Side-chain requirements of a minibinder directed at a PAS domain protein from Nisaea

The starting design was a helical minibinder of 70 residues, modelled with its third helix lying against a largely hydrophobic surface of a PAS domain-containing protein from Nisaea. All structures and binding effects described here were computed, and none was tested by experiment.

Target sequence, which may represent one domain of the protein: MKLGEAWIEHQAMSEEFRGIWDTGLKLESPLLRAFLSYWRGKAGPEGLPARSDFDPVEMKRFLGNLFLVVPEKGADDFRYSLIGTKITDHVGIDNTGRTVGDVFGKPGLELYRSVRDERRPIRVHGFVEWRQKEFLSYESVILPLSDDAVNVNHFVGAMVFGAAED

Starting binder sequence: MKSKKIFKLFSSFSADNEDDLISFIKKLLEVFNKDDDDEKVSKRELMILVHFYVSEEMEEKMEKIVEKIN

The two are predicted to dock like this:
């Protein structure tokens, strides 16, 4: 049995990206709260939205903070299909086109597999290395999507940096 | 403006038809530019929307098409 978030901290993704999993979705960022609320408003009878339920005009305010993830064909892994510039600017690396397994290893795989299999959002927060010897806080949410109401076949996430960002 | 219906038609779109992809991208730009506000979508923001709605097979072609339209 999990002992709250302390057990989740032991499953940190990598040395460069330490993350705390929060299934309670206690988002602090107003931008991330708005995005989760938007996703919830699009959920169909099966509980997950499809990509077609999203409106591009309504998405505009989030775009720079989004990261898009898809299941990797032929492996139980995931690939970043595109990452917004507000993320790549703060992280200093553009991981677009890389797999979660290559970037974050086993903890990252477990994170996305959990979202896929349990069919629910997750909040992840922690720190990334920002410039030598400094750490930048981040908060993110990862949202599953299903275009066929059966399979989780896309993930959209949002990430913000610093306590006051947004 | 009823952008939701147009984009629902393209969300399950197979990426084999470049003319339909061009039409989709032009409709995105038309929707974003029609409100007379001074804030226009950036190239990267447009690519996020395209990657969100369209299949992976067309991703390389999408960037070239966006450059042609802009």
């Amino acid at each position: 049995m999990k002992l709250g978030e302390a057990w989740i901290e032991h499953q940190a993704m990598s040395e460069e990206f330490r993350g705390i999993w929060d299934t309670g979705l206690k988002l602090e960022s107003p931008l991330l709260r708005a995005f989760l609320s938007y996703w919830r408003g699009k959920a169909g009878p099966e509980g997950l939205p499809a990509r077609s339920d999203f409106d591009p005009v309504e998405m505009k305010r989030f775009l720079g903070n989004l990261f898009l993830v898809v299941p990797e064909k032929g492996a139980d892994d995931f690939r970043y299909s595109l990452i917004g510039t507000k993320i790549t600017d703060h992280v200093g690396i553009d991981n677009t086109g890389r797999t979660v397994g290559d970037v974050f290893g086993k903890p990252g795989l477990e994170l996305y597999r959990s979202v896929r299999d349990e069919r629910r959002p997750i909040r992840v927060h922690g720190f990334v290395e920002w410039r030598q010897k400094e750490f930048l806080s981040y908060e993110s949410v990862i949202l599953p999507l299903s275009d066929d109401a059966v399979n989780v076949n896309h993930f959209v996430g949002a990430m913000v940096f610093g306590a006051a960002e947004d | 403006m009823k952008s939701k219906k147009i984009f629902k038609l393209f969300s399950s779109f197979s990426a084999d038809n470049e003319d339909d992809l061009i039409s989709f991208i032009k409709k995105l730009l038309e929707v974003f530019n029609k409100d007379d506000d001074d804030e226009k979508v950036s190239k990267r923001e447009l690519m996020i929307l395209v990657h969100f709605y369209v299949s992976e097979e067309m991703e390389e072609k999408m960037e070239k098409i966006v450059e042609k339209i802009n």

On the binder's third helix, Ile48, Leu49 and Phe52 covered a patch that included target Pro56, Met59, Leu63, Leu66, Leu68 and Leu82. Binder Arg44 formed a salt bridge with target Asp94, while binder His51 and Tyr53 made hydrogen bonds to the target backbone. The first two helices contributed contacts around target Pro56. Each subsequent design carried one new mutation in the binder and was compared with the current lead, the best design found up to that point.

The mutation p.His51Asp, in the third helix, was predicted to be tolerated, with no real gain or loss. The histidine had rested on target Leu82 and hydrogen-bonded to the backbone of target Ser81. Aspartate kept contact with both, still formed a hydrogen bond to Ser81 and also touched target Leu68. A small polar side chain could apparently do the work of the ring here. The starting design remained the current lead.

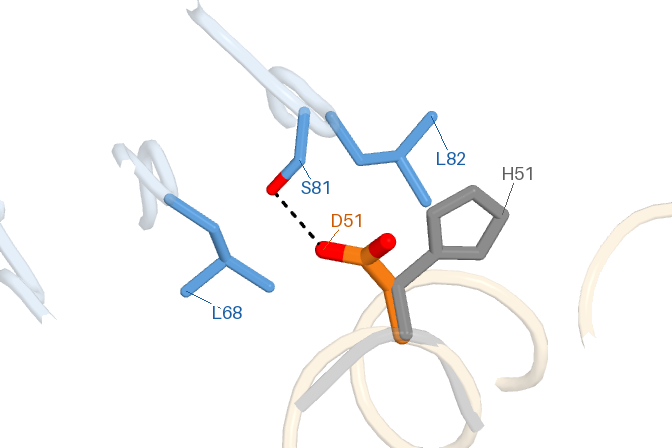
Binder p.His51Asp beside target Leu68, Ser81 and Leu82, with the old side chain in gray, the new one in orange and target residues in blue. Each close-up shows one of several predicted models, with close polar atoms joined by dashes; the description keeps to bonds found in a majority of the models.

With p.Phe52Ala, the design was expected to be a far weaker binder. The phenylalanine had been surrounded by target Arg51, Phe54, Met59, Leu68, Leu145 and Val156, and without it no binding arrangement could be modelled reliably. A methyl group cannot fill the space of an aromatic ring, so the mutation probably removed a central hydrophobic anchor. It was not kept.

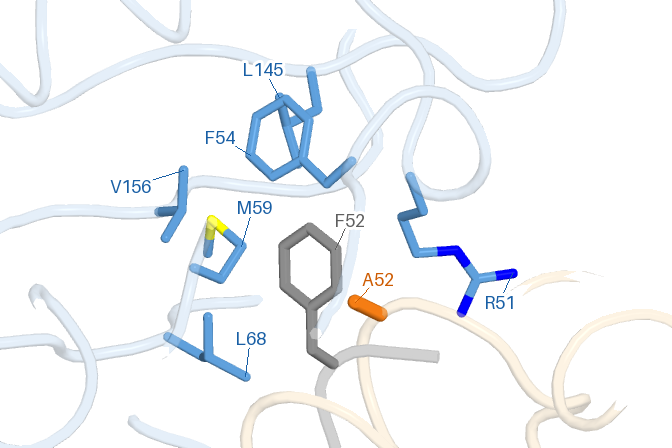
Binder p.Phe52Ala with target Arg51, Phe54, Met59, Leu68, Leu145 and Val156.

The mutation p.Met47Leu was predicted to strengthen binding greatly. Methionine at this third-helix position had only grazed target Leu82, whereas leucine packed against it. Nearby, binder His51 gained contact with target Leu68 and took over from binder Phe52 a backbone hydrogen bond to target Arg51, and binder Tyr53 reached target Ser52. Binder Ser3 and Phe7 lost contacts with target Asp55 and Pro56, respectively. Leucine is less flexible than methionine and favors helices, so it may have helped the whole helix settle against the target. This design became the current lead.

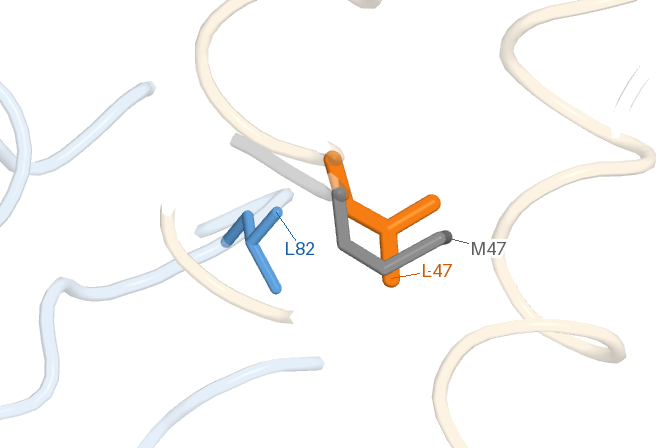
Binder p.Met47Leu next to target Leu82.

Adding p.Glu63Asp, in the fourth helix, left predicted binding essentially unchanged. The glutamate had made only marginal contact with target Arg79, and the shorter aspartate had no consistent partner. Binder Tyr53 also lost its contact with target Ser52. The position seemed too peripheral for this shortening to matter, and the current lead stood.

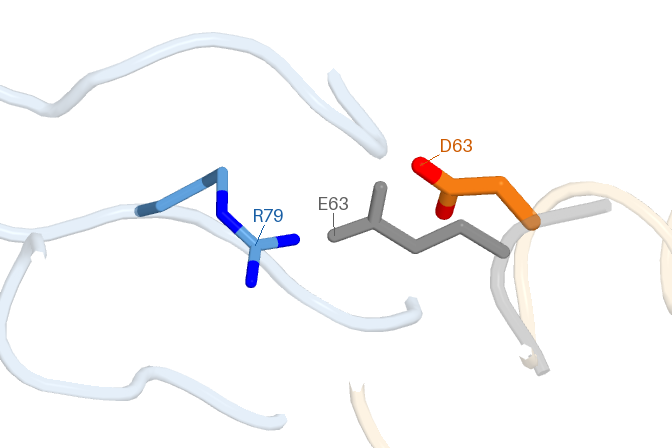
Binder p.Glu63Asp and target Arg79.

The design carrying p.Leu49Val was inferior by the score. From the third helix, leucine had spanned target Pro56, Met59 and Leu63, but valine no longer reached Met59. Binder His51 also lost its backbone hydrogen bond to target Arg51, and new contacts from binder Phe32 did not make up the difference. Valine is shorter and less suited to a helix, and probably left the patch incompletely covered. Leu49 was retained.

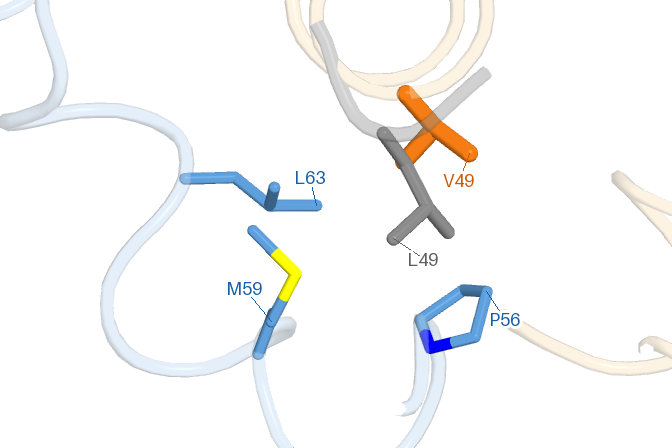
Binder p.Leu49Val against target Pro56, Met59 and Leu63.

In the first helix, p.Ser3Arg was predicted to be neutral. Arginine preserved the serine's contact with target Val57 and added a salt bridge to target Asp55, while binder Phe7 returned to target Pro56. An ion pair near a chain end is likely to be exposed to water, and may repay little more than the cost of ordering a long side chain. The mutation was not carried forward.

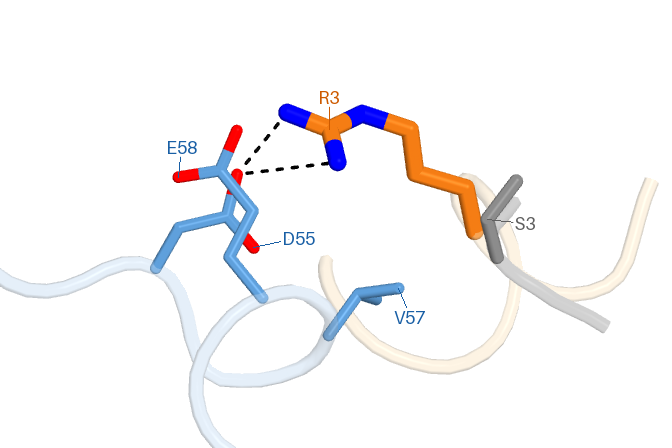
Binder p.Ser3Arg near target Asp55, Val57 and Glu58.

The mutation p.Phe52Arg was predicted to be severely damaging. In the current lead, the ring sat among target Arg51, Phe54, Met59, Leu68 and Val156, but the arginine design had no dependable docked structure. Arginine offered bulk, yet would have brought a positive charge into a mostly nonpolar pocket bordered by another arginine. Taken with the alanine result, this suggested that the site required both volume and hydrophobicity. Phe52 stayed.

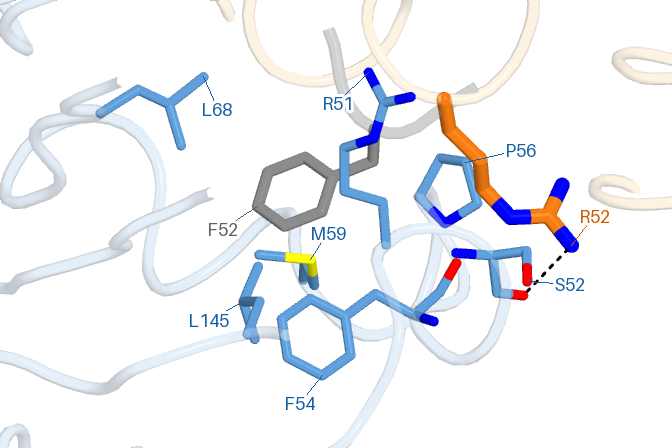
Binder p.Phe52Arg with target Arg51, Ser52, Phe54, Pro56, Met59, Leu68 and Leu145.

A much weaker binder was expected from p.Ile48Tyr. The isoleucine had nestled among target Leu63, Leu66, Leu68 and Leu82, whereas the tyrosine design could not be placed on the target with confidence. A rigid ring tipped with a hydroxyl group was presumably a poor match for this close aliphatic cluster, and the current lead was unchanged.

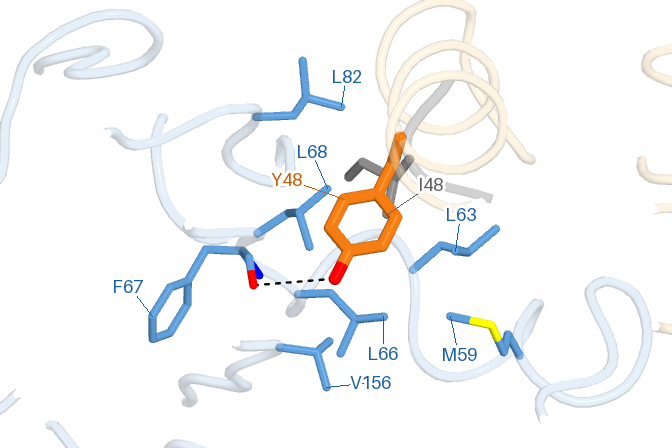
Binder p.Ile48Tyr with target Met59, Leu63, Leu66, Phe67, Leu68, Leu82 and Val156.

The mutation p.Arg44Gly was predicted to weaken binding sharply. Early in the third helix, the arginine had lain against target Leu82 and Thr85, hydrogen-bonded to Thr96 and the backbone of Ile83, and paired with Asp94. Glycine maintained none of these interactions, and the binder shifted on the target. Unlike the arginine tried at position 3, this one engaged several polar partners together and probably fixed the end of the helix in place, although glycine may also have destabilized the helix itself. Arg44 was kept.

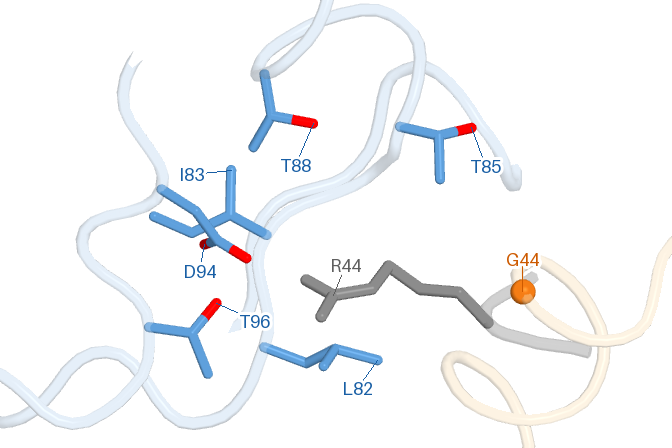
Binder p.Arg44Gly with target Leu82, Ile83, Thr85, Thr88, Asp94 and Thr96.

In the loop after the third helix, p.Val54Gly was predicted to be damaging. Valine and glycine made the same backbone hydrogen bond to target Arg51, so the direct contact did not explain the result. Elsewhere, binder Ile48 lost target Leu68 and binder Glu45 lost target Gly64, while binder His51 gained a hydrogen bond to target Ser81. A more flexible loop may have held the helix less precisely. The valine was retained.

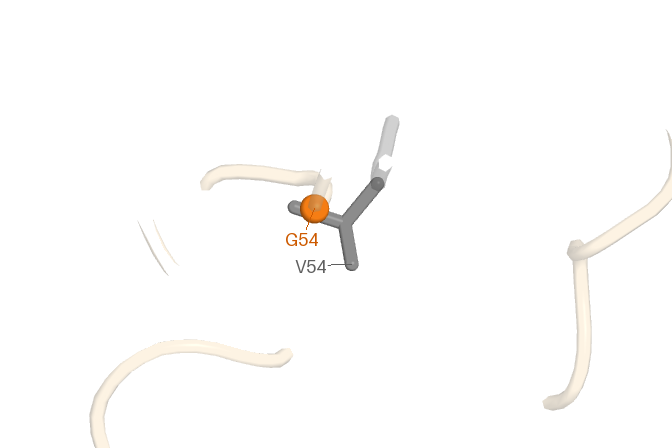
Binder p.Val54Gly, with no target residue near enough to be drawn.

The p.Ile48Met design was far inferior by the score. Methionine touched the same four target leucines as isoleucine and reached target Ile83 as well, but binder Leu49 lost target Met59 and binder Glu45 lost target Gly64. Wider contact therefore did not imply a better fit. The longer, more flexible chain may have disturbed the seating of its neighbors, and the mutation was set aside.

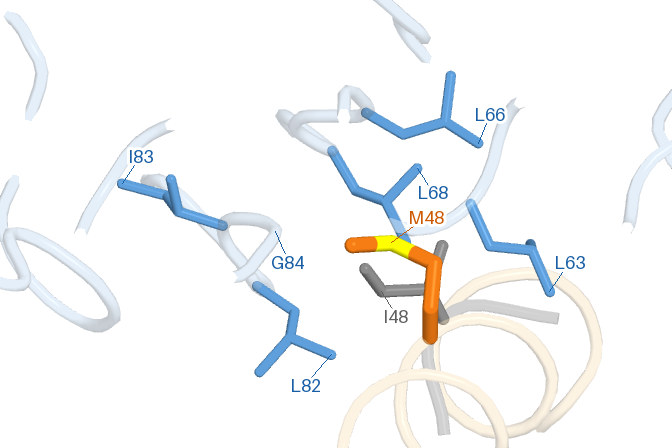
Binder p.Ile48Met among target Leu63, Leu66, Leu68, Leu82, Ile83 and Gly84.

Weaker binding was predicted for p.Phe10Leu, in the first helix. Both side chains contacted target Pro56. Binder Ile6 lost target Val57, while binder Phe7 gained target Pro56 and binder Asp38 formed a salt bridge with target Lys60. Aromatic rings stack favorably on proline, which may explain why leucine was a poorer partner, though the contacts alone did not settle the matter. Phe10 remained.

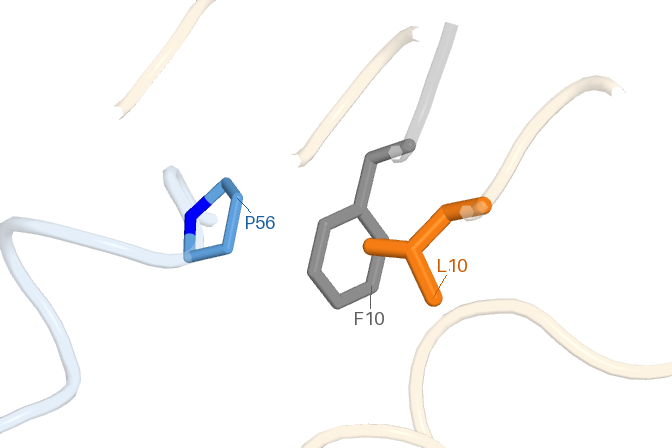
Binder p.Phe10Leu beside target Pro56.

The mutation p.Glu56Val, in the fourth helix, was expected to give a weaker binder. The glutamate had hydrogen-bonded to target Asn153 while lying close to the like charge of target Asp147. Valine removed both interactions and only brushed target Arg51, and binder Tyr53 lost target Ser52. The hydrogen bond, or glutamate's greater preference for helices, apparently outweighed any relief from repulsion. The current lead did not change.

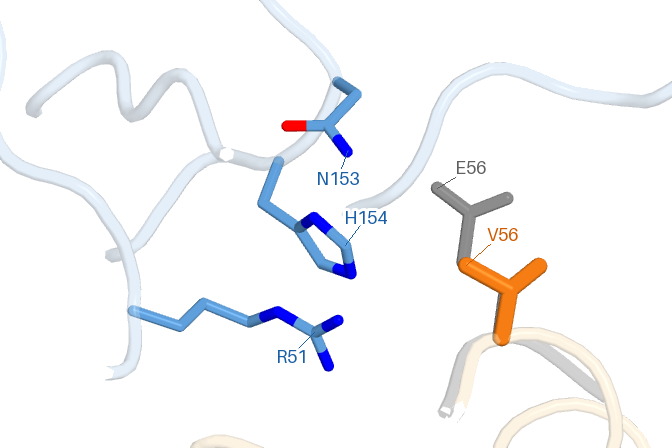
Binder p.Glu56Val with target Arg51, Asn153 and His154.

For p.Ile48Leu, the prediction was a large loss of binding. Leucine kept target Leu66, Leu68 and Leu82 but lost Leu63, and the neighboring binder His51 lost contact with target Leu68. The two residues are isomers, so size could not account for the difference. Since tyrosine, methionine and leucine all fared far worse, the site appeared to favor the specific shape of isoleucine, which branches next to the backbone. Ile48 was kept.

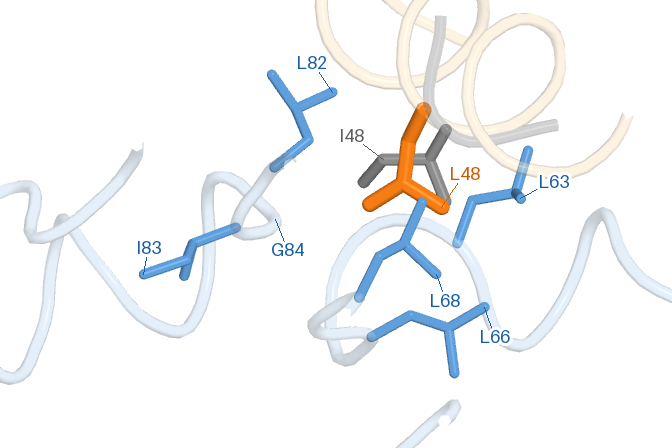
Binder p.Ile48Leu among target Leu63, Leu66, Leu68, Leu82, Ile83 and Gly84.

The mutation p.Ile65Val, in the fourth helix, was predicted to be advantageous. Neither residue made persistent contact with the target, and no contacts were gained or lost elsewhere, so the interface offered no explanation. Removing one carbon may have eased packing within the binder, but this was conjecture. The design, now p.Met47Leu/p.Ile65Val, became the current lead.

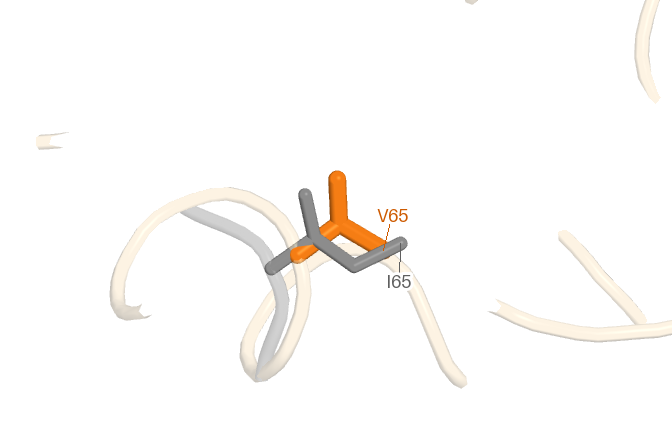
Binder p.Ile65Val, with no target residue close enough to appear.

On this background, p.Glu59Leu was predicted to weaken binding. From the fourth helix, the glutamate had formed a salt bridge with target Arg51 and had both touched and hydrogen-bonded to target His154. Leucine found no stable partner, and the contacts of the first helix rearranged. The carboxylate seemed to suit this polar border in a way that a hydrocarbon could not, and Glu59 was retained.

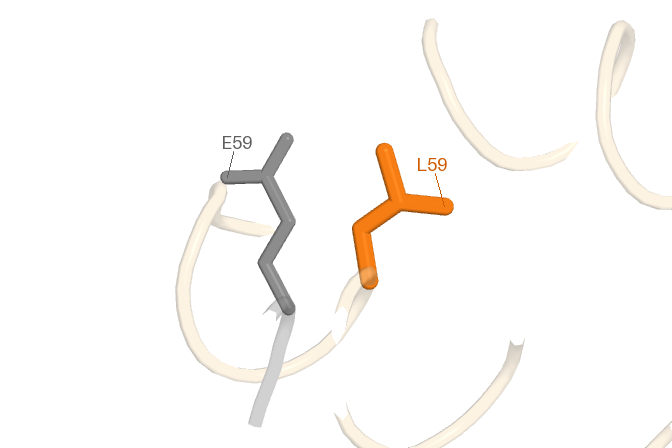
Binder p.Glu59Leu, with the old binder superposed on the new pose and no target residue near enough to be drawn.

The best design overall was p.Met47Leu/p.Ile65Val, which was expected to be a far stronger binder than the starting design and had a confidently modelled interface. Neither mutated residue was among its steady target contacts, which suggested that their benefit was at least partly indirect.

Final binder sequence: MKSKKIFKLFSSFSADNEDDLISFIKKLLEVFNKDDDDEKVSKRELLILVHFYVSEEMEEKMEKVVEKIN

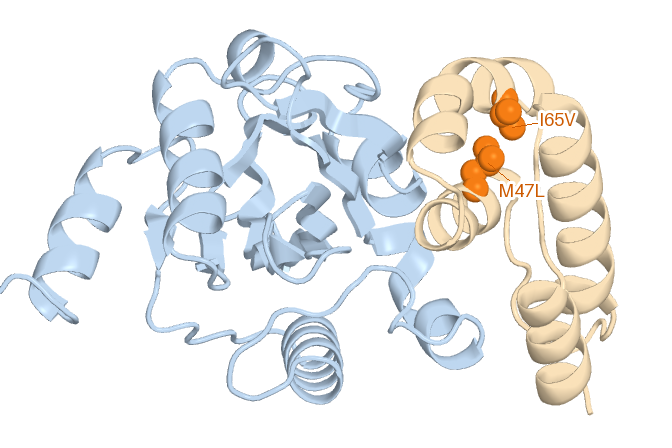
The final complex, with the target in pale blue, the binder in pale orange and the side chains that differ from the start as orange spheres.

For this target, the predictions favored a closely fitted hydrophobic helix face secured by polar contacts at its borders. Binder positions 52, 48 and 44 carried the interface. They called for a large nonpolar ring in the pocket lined by target Phe54, Met59, Leu68 and Val156, an isoleucine against the target's leucine cluster, and an arginine reaching target Asp94, Thr96 and the Ile83 backbone. Support came from binder Leu47 and Leu49, Phe10 over target Pro56, and Glu56 and Glu59 facing target Asn153, Arg51 and His154. Valine was preferred at binder positions 54 and 65, while positions 3, 51 and 63 accepted the polar alternatives tried. The predictions disfavored emptying or charging the aromatic pocket, reshaping Ile48 even conservatively, introducing glycine at positions 44 or 54, and exchanging the glutamates at positions 56 and 59 for hydrophobic residues.